User: The target is a Uma2 family endonuclease from Acetobacteraceae.

Target sequence: MDTVLDRPWTAEAFLAWEDRQEGKHEFDGQHVIEMTGGSIAHQRIVFNLCLALMGLIGDRPLLVVQEMRVRAGASVRYPDVVICAGPLDQTIRTLTDALAAFEVLSDDTATTDRVKKLLDYAALPSLRSYVLLEQTAVAATLFRREPGGPWIATAHTEGTLDLPGLGITLPLTDLYSGLSFPAG

Starting binder: MKITIVKVDIPLEDDDDDDDDDDGNNRVLAKKIKEFLEELANFADDVTVETDGDTFTFRFEFDEDDDE

Predicted starting complex, target first:
């Protein structure tokens, strides 16, 4: 049965259902949300980010992946880019232990949805960094925590994003290489 | 679960209506952060705010939420 029914789902039921779908979907604990493709700016930022992260992690046992679903408690999300520990079984389709997650924000995403995503990720015990990247300006919000500590947010329009526990210092402007924002 | 936002350090020129400010990065980020913090406060069980010069510290606390 490929049809999403209007009834309470579990994350487990969602994952089984999504495994049979052609497109990507998220599950916020109650609703299935069909994902759409990103703009050129979105795609370029994701690409620049992956290139930068791959260069920075080198030979360390870390993986940079994109378009991978992450289970966070009762929710299933598709961050644009994830850092996780490696090695992993190459056949897995769902991450449960992301170390860092990155989202490129669209203008169409409601603020309520962004808060719900933050709360889902904040509840993921492995996660120490969650980064929101604007696609209409060189700008980022970094949410980070130390083990056992509170989440701390910092806003950035220049300089670097420092990811705790990973030894990664990510130059913000590199993520926006080749972009300009005339309507911003 | 508890989320604490300890510091928001945005190099902004946002005190007036910013008629000649850059169209750029700082204004976009400030608007987005303000909207995000306001909505986060709507979800929180408790919110406190402290200021010290250019630094704002927001503390948002959440008890175990009912899934909506």
């Amino acid at each position: 049965m490929d049809t999403v029914l209007d009834r309470p789902w579990t994350a487990e039921a969602f994952l089984a259902w999504e495994d049979r779908q052609e497109g990507k979907h998220e599950f916020d604990g109650q609703h299935v949300i069909e994902m759409t493709g990103g703009s050129i700016a979105h795609q370029r930022i994701v690409f620049n980010l992956c290139l930068a992260l791959m260069g920075l992690i080198g030979d360390r046992p870390l993986l940079v992946v994109q378009e991978m679903r992450v289970r966070a408690g009762a929710s299933v999300r598709y961050p644009d880019v994830v850092i996780c520990a490696g090695p992993l079984d190459q056949t897995i389709r769902t991450l449960t232990d992301a170390l860092a997650a990155f989202e490129v924000l669209s203008d169409d995403t409601a603020t309520t949805d962004r808060v719900k995503k933050l709360l889902d990720y904040a509840a993921l015990p492995s996660l120490r960094s969650y980064v929101l990247l604007e696609q209409t300006a060189v700008a980022a919000t970094l949410f980070r925590r130390e083990p056992g500590g509170p989440w701390i947010a910092t806003a950035h329009t220049e300089g670097t994003l420092d990811l705790p526990g990973l030894g990664i210092t990510l130059p913000l402007t590199d993520l926006y290489s080749g972009l300009s924002f005339p309507a911003g | 679960m508890k989320i604490t936002i300890v510091k928001v350090d945005i190099p902004l020129e946002d005190d007036d209506d910013d008629d000649d400010d850059d169209d750029g990065n700082n204004r976009v980020l400030a608007k987005k952060i303000k909207e995000f913090l306001e909505e986060l406060a709507n979800f929180a069980d408790d919110v406190t705010v402290e200021t010290d010069g250019d630094t704002f510290t927001f503390r948002f606390e959440f008890d175990e939420d009912d899934d909506e």

Expert: All structures and binding effects here come from computation, not measurement.

User: Can you estimate whether D67Y strengthens, weakens or preserves binding?

Expert: Preserves it, by this estimate. D67, in the binder's tail, has no lasting contact with the target. Tyrosine rests against the target's L119 and hydrogen-bonds to D120 and the backbone there. Why this brings no benefit is unclear, and the starting design remains the parent.

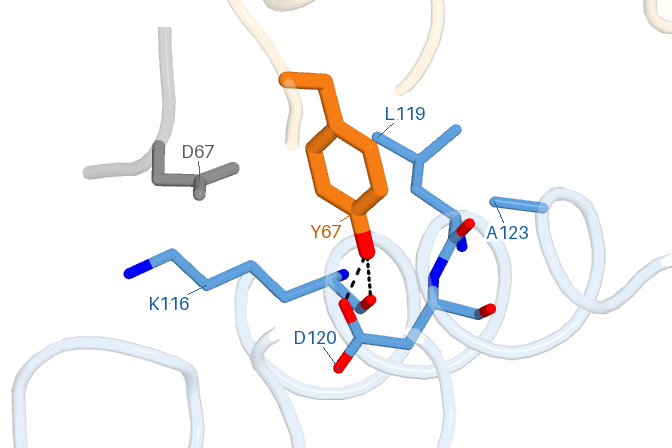
D67Y near the target's L119 and D120, with the old side chain gray, the new one orange and target residues blue. Dashes in these pictures mark polar contacts in a single prediction; the text follows the consensus of the predictions, so the two can differ.

User: Do M1I and E68D together make this a better binder?

Expert: No, it's predicted to be about the same. At one end of the binder, M1 grazes the target's L119 and A123, whereas isoleucine settles against A123. At the other, neither acid at position 68 keeps hold of the target. Neither replacement is kept.

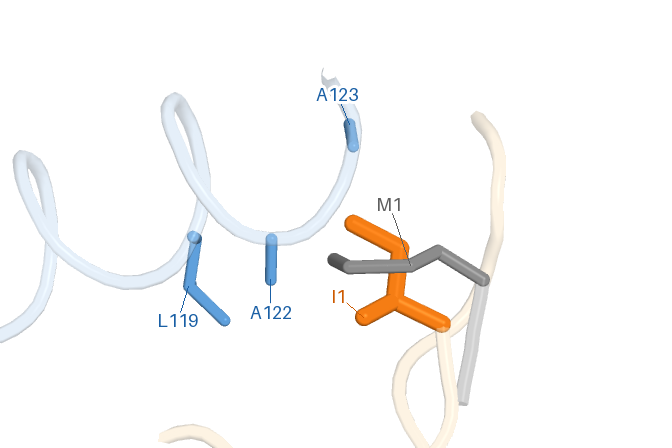
M1I beside the target's L119, A122 and A123.

User: Comment on whether K32R favours or disfavours binding.

Expert: It favours binding in the prediction. K32, on the binder's helix, forms a salt bridge with the target's D107 and lies against E134. Arginine pairs with both acids and also touches L105, while the target's positively charged R114 stays close. Its broad guanidinium group probably spans the acids better than lysine's compact tip. Some packing shifts elsewhere along the helix, and this design becomes the parent.

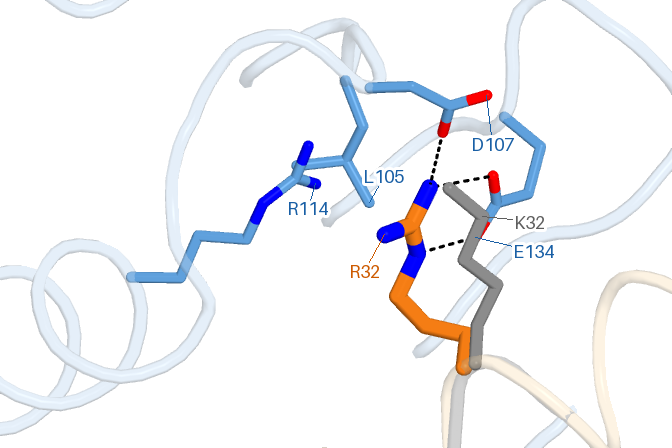
K32R among the target's L105, D107, R114 and E134.

User: What is your verdict on F36M: a help, a hindrance, or neither?

Expert: A predicted help. One helical turn further on, F36 lies against the target's R114 and L132. Methionine keeps L132 and exchanges R114 for F143, while the binder's L40 gains contact with the target's V115 and L118. A flexible, nonpolar side chain may fit this hydrophobic patch better than a rigid ring. F36M joins K32R in the parent.

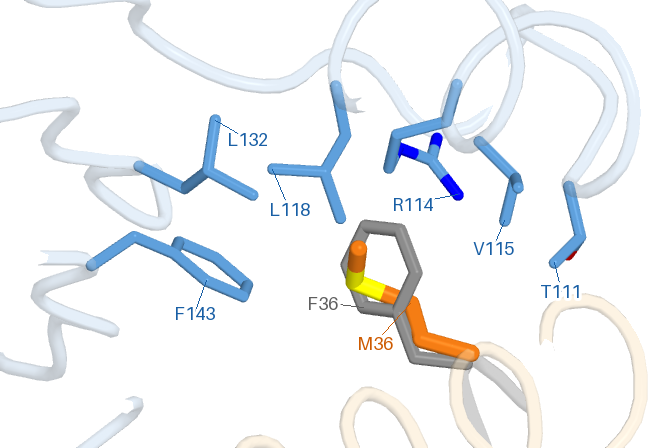
F36M with the target's R114, V115, L118, L132 and F143.

User: What is your best estimate for D22Y?

Expert: Binding is preserved, by this estimate. D22 lies in the binder's acidic loop and has no stable partner on the target. Tyrosine reaches G184, the target's last residue, while the binder's L40 loses the target's L118. A chain end probably offers little to grip, and the parent stays.

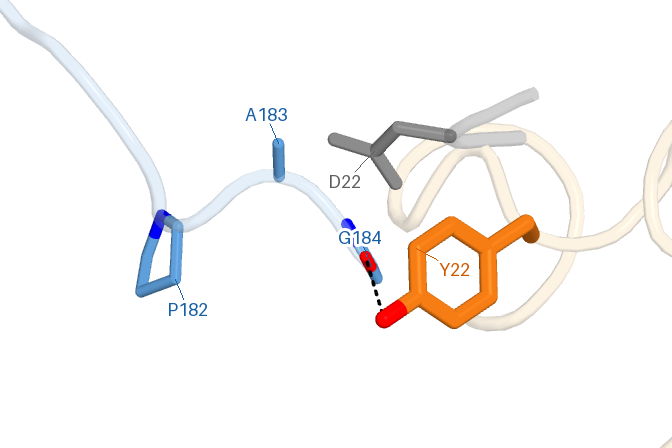
D22Y near the target's P182, A183 and G184.

User: Does D22Q make it a better binder?

Expert: No, it's modelled as much the same. Glutamine gives this unengaged loop position a hydrogen bond to the target's T157, and the binder's L40 again loses L118. Acidic, aromatic and neutral polar side chains fare alike here, suggesting that the position matters little. The parent keeps D22.

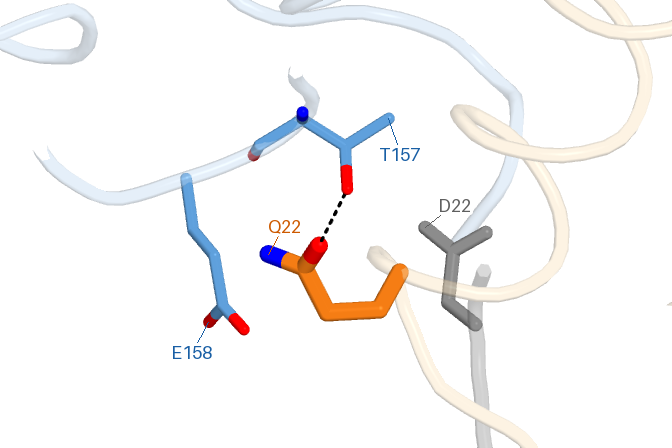
D22Q near the target's T157 and E158.

User: Does L29D favour or disfavour binding?

Expert: It disfavours binding, as computed. From the binder's helix, L29 lies on the target's strand residues A139, A155 and H156. Aspartate retains only A155 of these and touches T157. The binder's nearby N25 also loses its packing on the target's A137 and V138 and its hydrogen bond to the V138 backbone. A short, charged side chain probably covers this largely nonpolar surface poorly, so L29 stays.

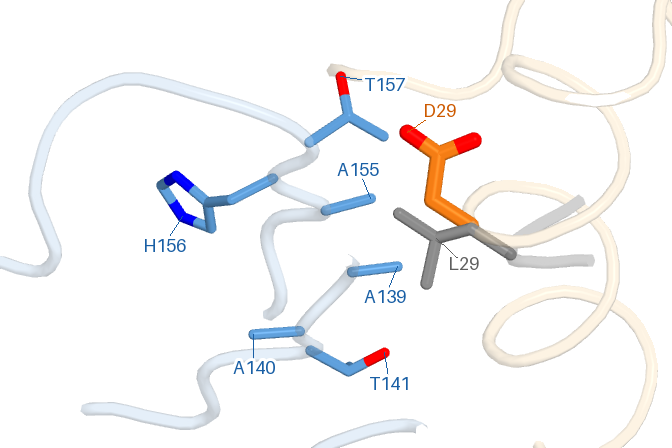
L29D over the target's A139, A155, H156 and T157.

User: Is F62L a help, a hindrance, or neither?

Expert: A hindrance, according to the prediction. F62, on the binder's third strand, leans on the target's L119. Leucine does too, but the binder's M36 loses the target's F143. The larger ring may support the surrounding packing, though the contacts don't establish this. The parent keeps F62.

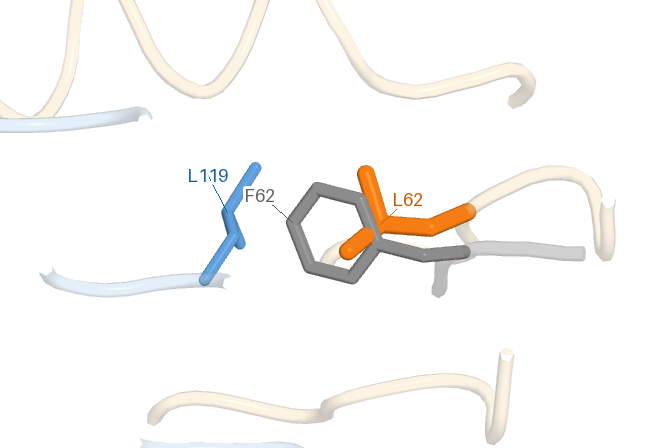
F62L next to the target's L119.

User: Would you estimate that L40K strengthens, weakens or preserves binding?

Expert: Weakens it greatly, by this estimate. L40, on the binder's helix, nestles against V115 and L118 on a target helix. With lysine, the complex cannot be modelled reliably, so there are no new contacts to interpret. Burying a charge against those nonpolar residues is the likely problem, and the replacement is dropped.

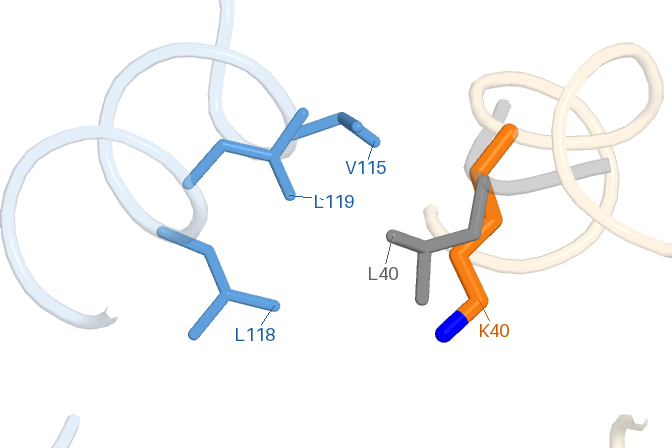
L40K with the target's V115, L118 and L119.

User: Does L40E make a better binder?

Expert: No, a worse one in the prediction. Glutamate gives up leucine's contact with the target's L118, stays against V115, forms a salt bridge with R114 and hydrogen-bonds to the nearby backbone. But the binder shifts position, and its N25 loses the target's A137 and V138. The polar contacts apparently cannot repay the loss of a hydrophobic fit, so the parent is unchanged.

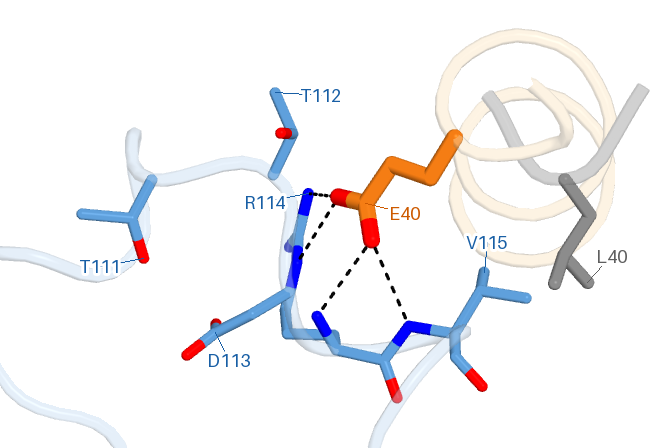
L40E near the target's R114 and V115.

User: Comment on whether V8T favours or disfavours binding.

Expert: It is predicted to do neither. V8, on the binder's first strand, only brushes the target's A153, and the similarly shaped but more polar threonine has no persistent contact. Further along the strand, the binder's K2 gains a backbone hydrogen bond with the target's W151. There seems to be little side-chain contact to lose here, and the parent keeps V8.

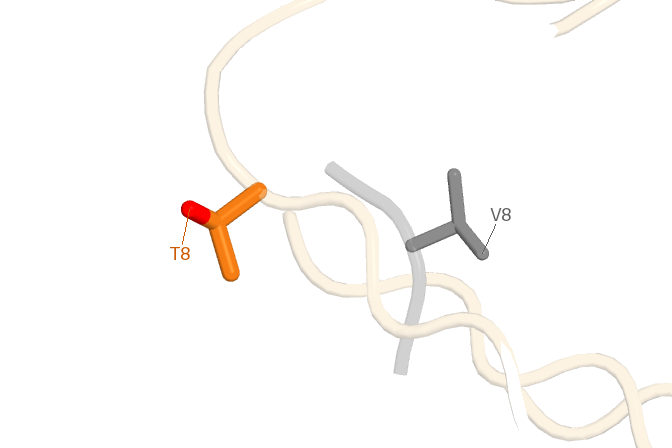
V8T, with no target residue close enough to be drawn.

User: Your verdict on L40R?

Expert: A large hindrance, as modelled. Where leucine sits against the target's V115 and L118, arginine yields no trustworthy arrangement of the complex. Lysine, glutamate and arginine all fare worse, which suggests that this site resists charge of either sign. L40 stays.

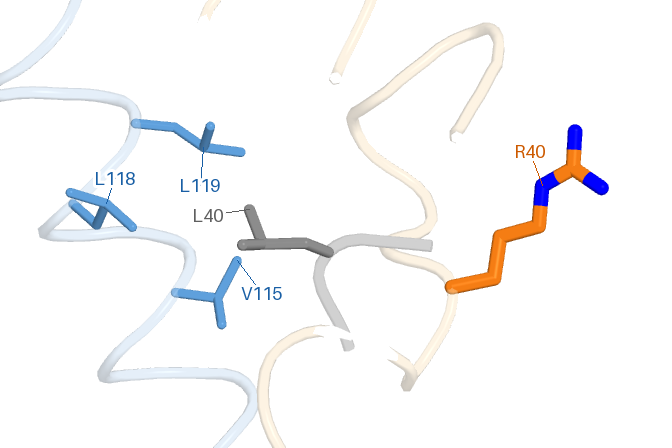
L40R with the target's V115, L118 and L119.

User: What is your estimate for E39G together with F43L?

Expert: They preserve binding, by this estimate. Both sit late in the binder's helix. E39 contacts the target's T111, T112 and V115, with a hydrogen bond to T112, whereas glycine just skims V115. F43 spreads across T112, V115, K116 and L119, and leucine keeps only V115. Meanwhile, the binder's I5 gains the target's A153. The lost contacts may be dispensable, or offset by other changes. The pair is not carried forward.

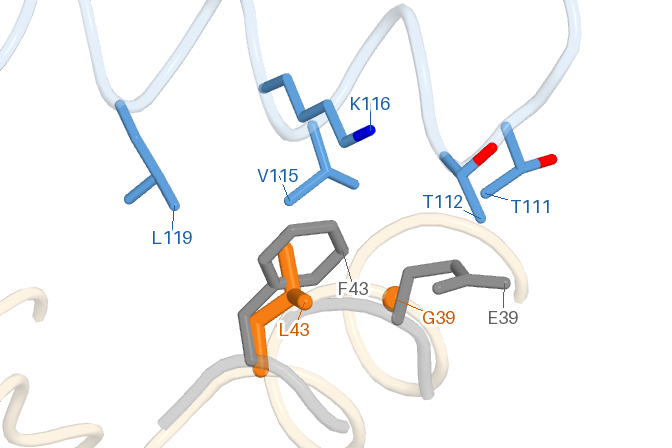
E39G and F43L facing the target's T111, T112, V115, K116 and L119.

User: Do K7I and F43L together make a better binder?

Expert: Yes, a far better one in the prediction. On the binder's first strand, K7 touches the target's I152, while isoleucine lies against A153. The binder's V8 now meets I152 and forms a backbone hydrogen bond with A153, and its I5 gains the target's L118 as L40 loses it. On the helix, F43's broad contact shrinks to leucine's light touch on V115 and L119.

Isoleucine suits a strand and may encourage longer pairing with the target's strand, while the smaller leucine may let the binder settle differently. Neither replacement is tested alone, so the credit belongs to the pair, and both enter the parent.

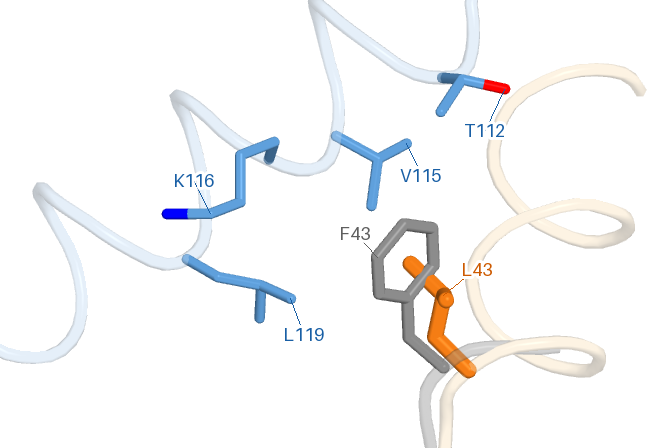
F43L facing the target's T112, V115, K116 and L119.

User: Does F58Y favour or disfavour binding?

Expert: Neither, as computed. F58 is on the binder's third strand, and neither it nor tyrosine makes sustained contact with the target. The added hydroxyl seems to have nothing to engage there, and the parent stays.

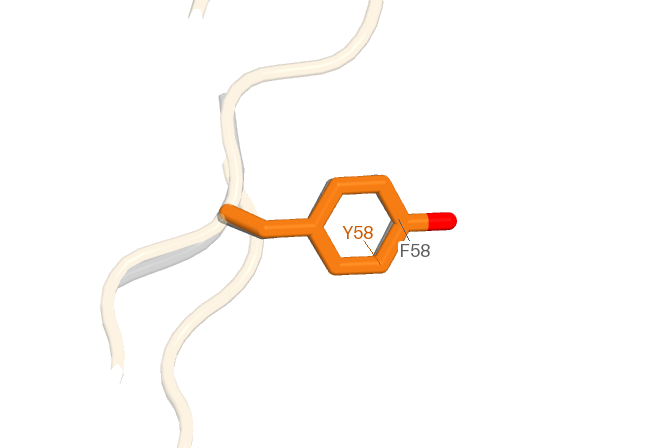
F58Y, with no target residue near enough to be drawn.

User: Which design is best overall?

Expert: The one carrying K7I, K32R, F36M and F43L. It is predicted to bind far better than the starting design, with a confidently modelled interface.

Final binder: MKITIVIVDIPLEDDDDDDDDDDGNNRVLAKRIKEMLEELANLADDVTVETDGDTFTFRFEFDEDDDE

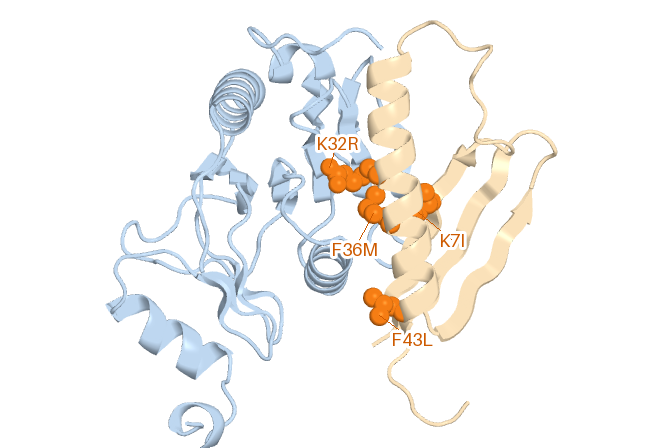
The whole final complex, with the target pale blue, the binder pale orange and side chains that differ from the start as orange spheres.

User: What does this target want from a binder?

Expert: The predictions favour a strand and a helix working together. The binder's T4, V6 and V8 pair through their backbones with the target's W151 and A153, while nonpolar I3, I5 and I7 cover A122, A123, L118, F143 and A153. I7 is supported only in combination with the smaller L43.

On the binder's helix, the predictions favour arginine at 32 for the target's D107 and E134, methionine at 36 for L132 and F143, and leucines at 29 and 40 for the nonpolar surfaces around A139 and V115. The binder's N25 hydrogen-bonds to the target's V138 backbone, and its F62 supplies a ring against L119.

They argue against aspartate at 29, charge of either sign at 40, and shrinking F62 to leucine. Extra contacts from the binder's ends or from position 22 in its acidic loop bring no clear predicted gain.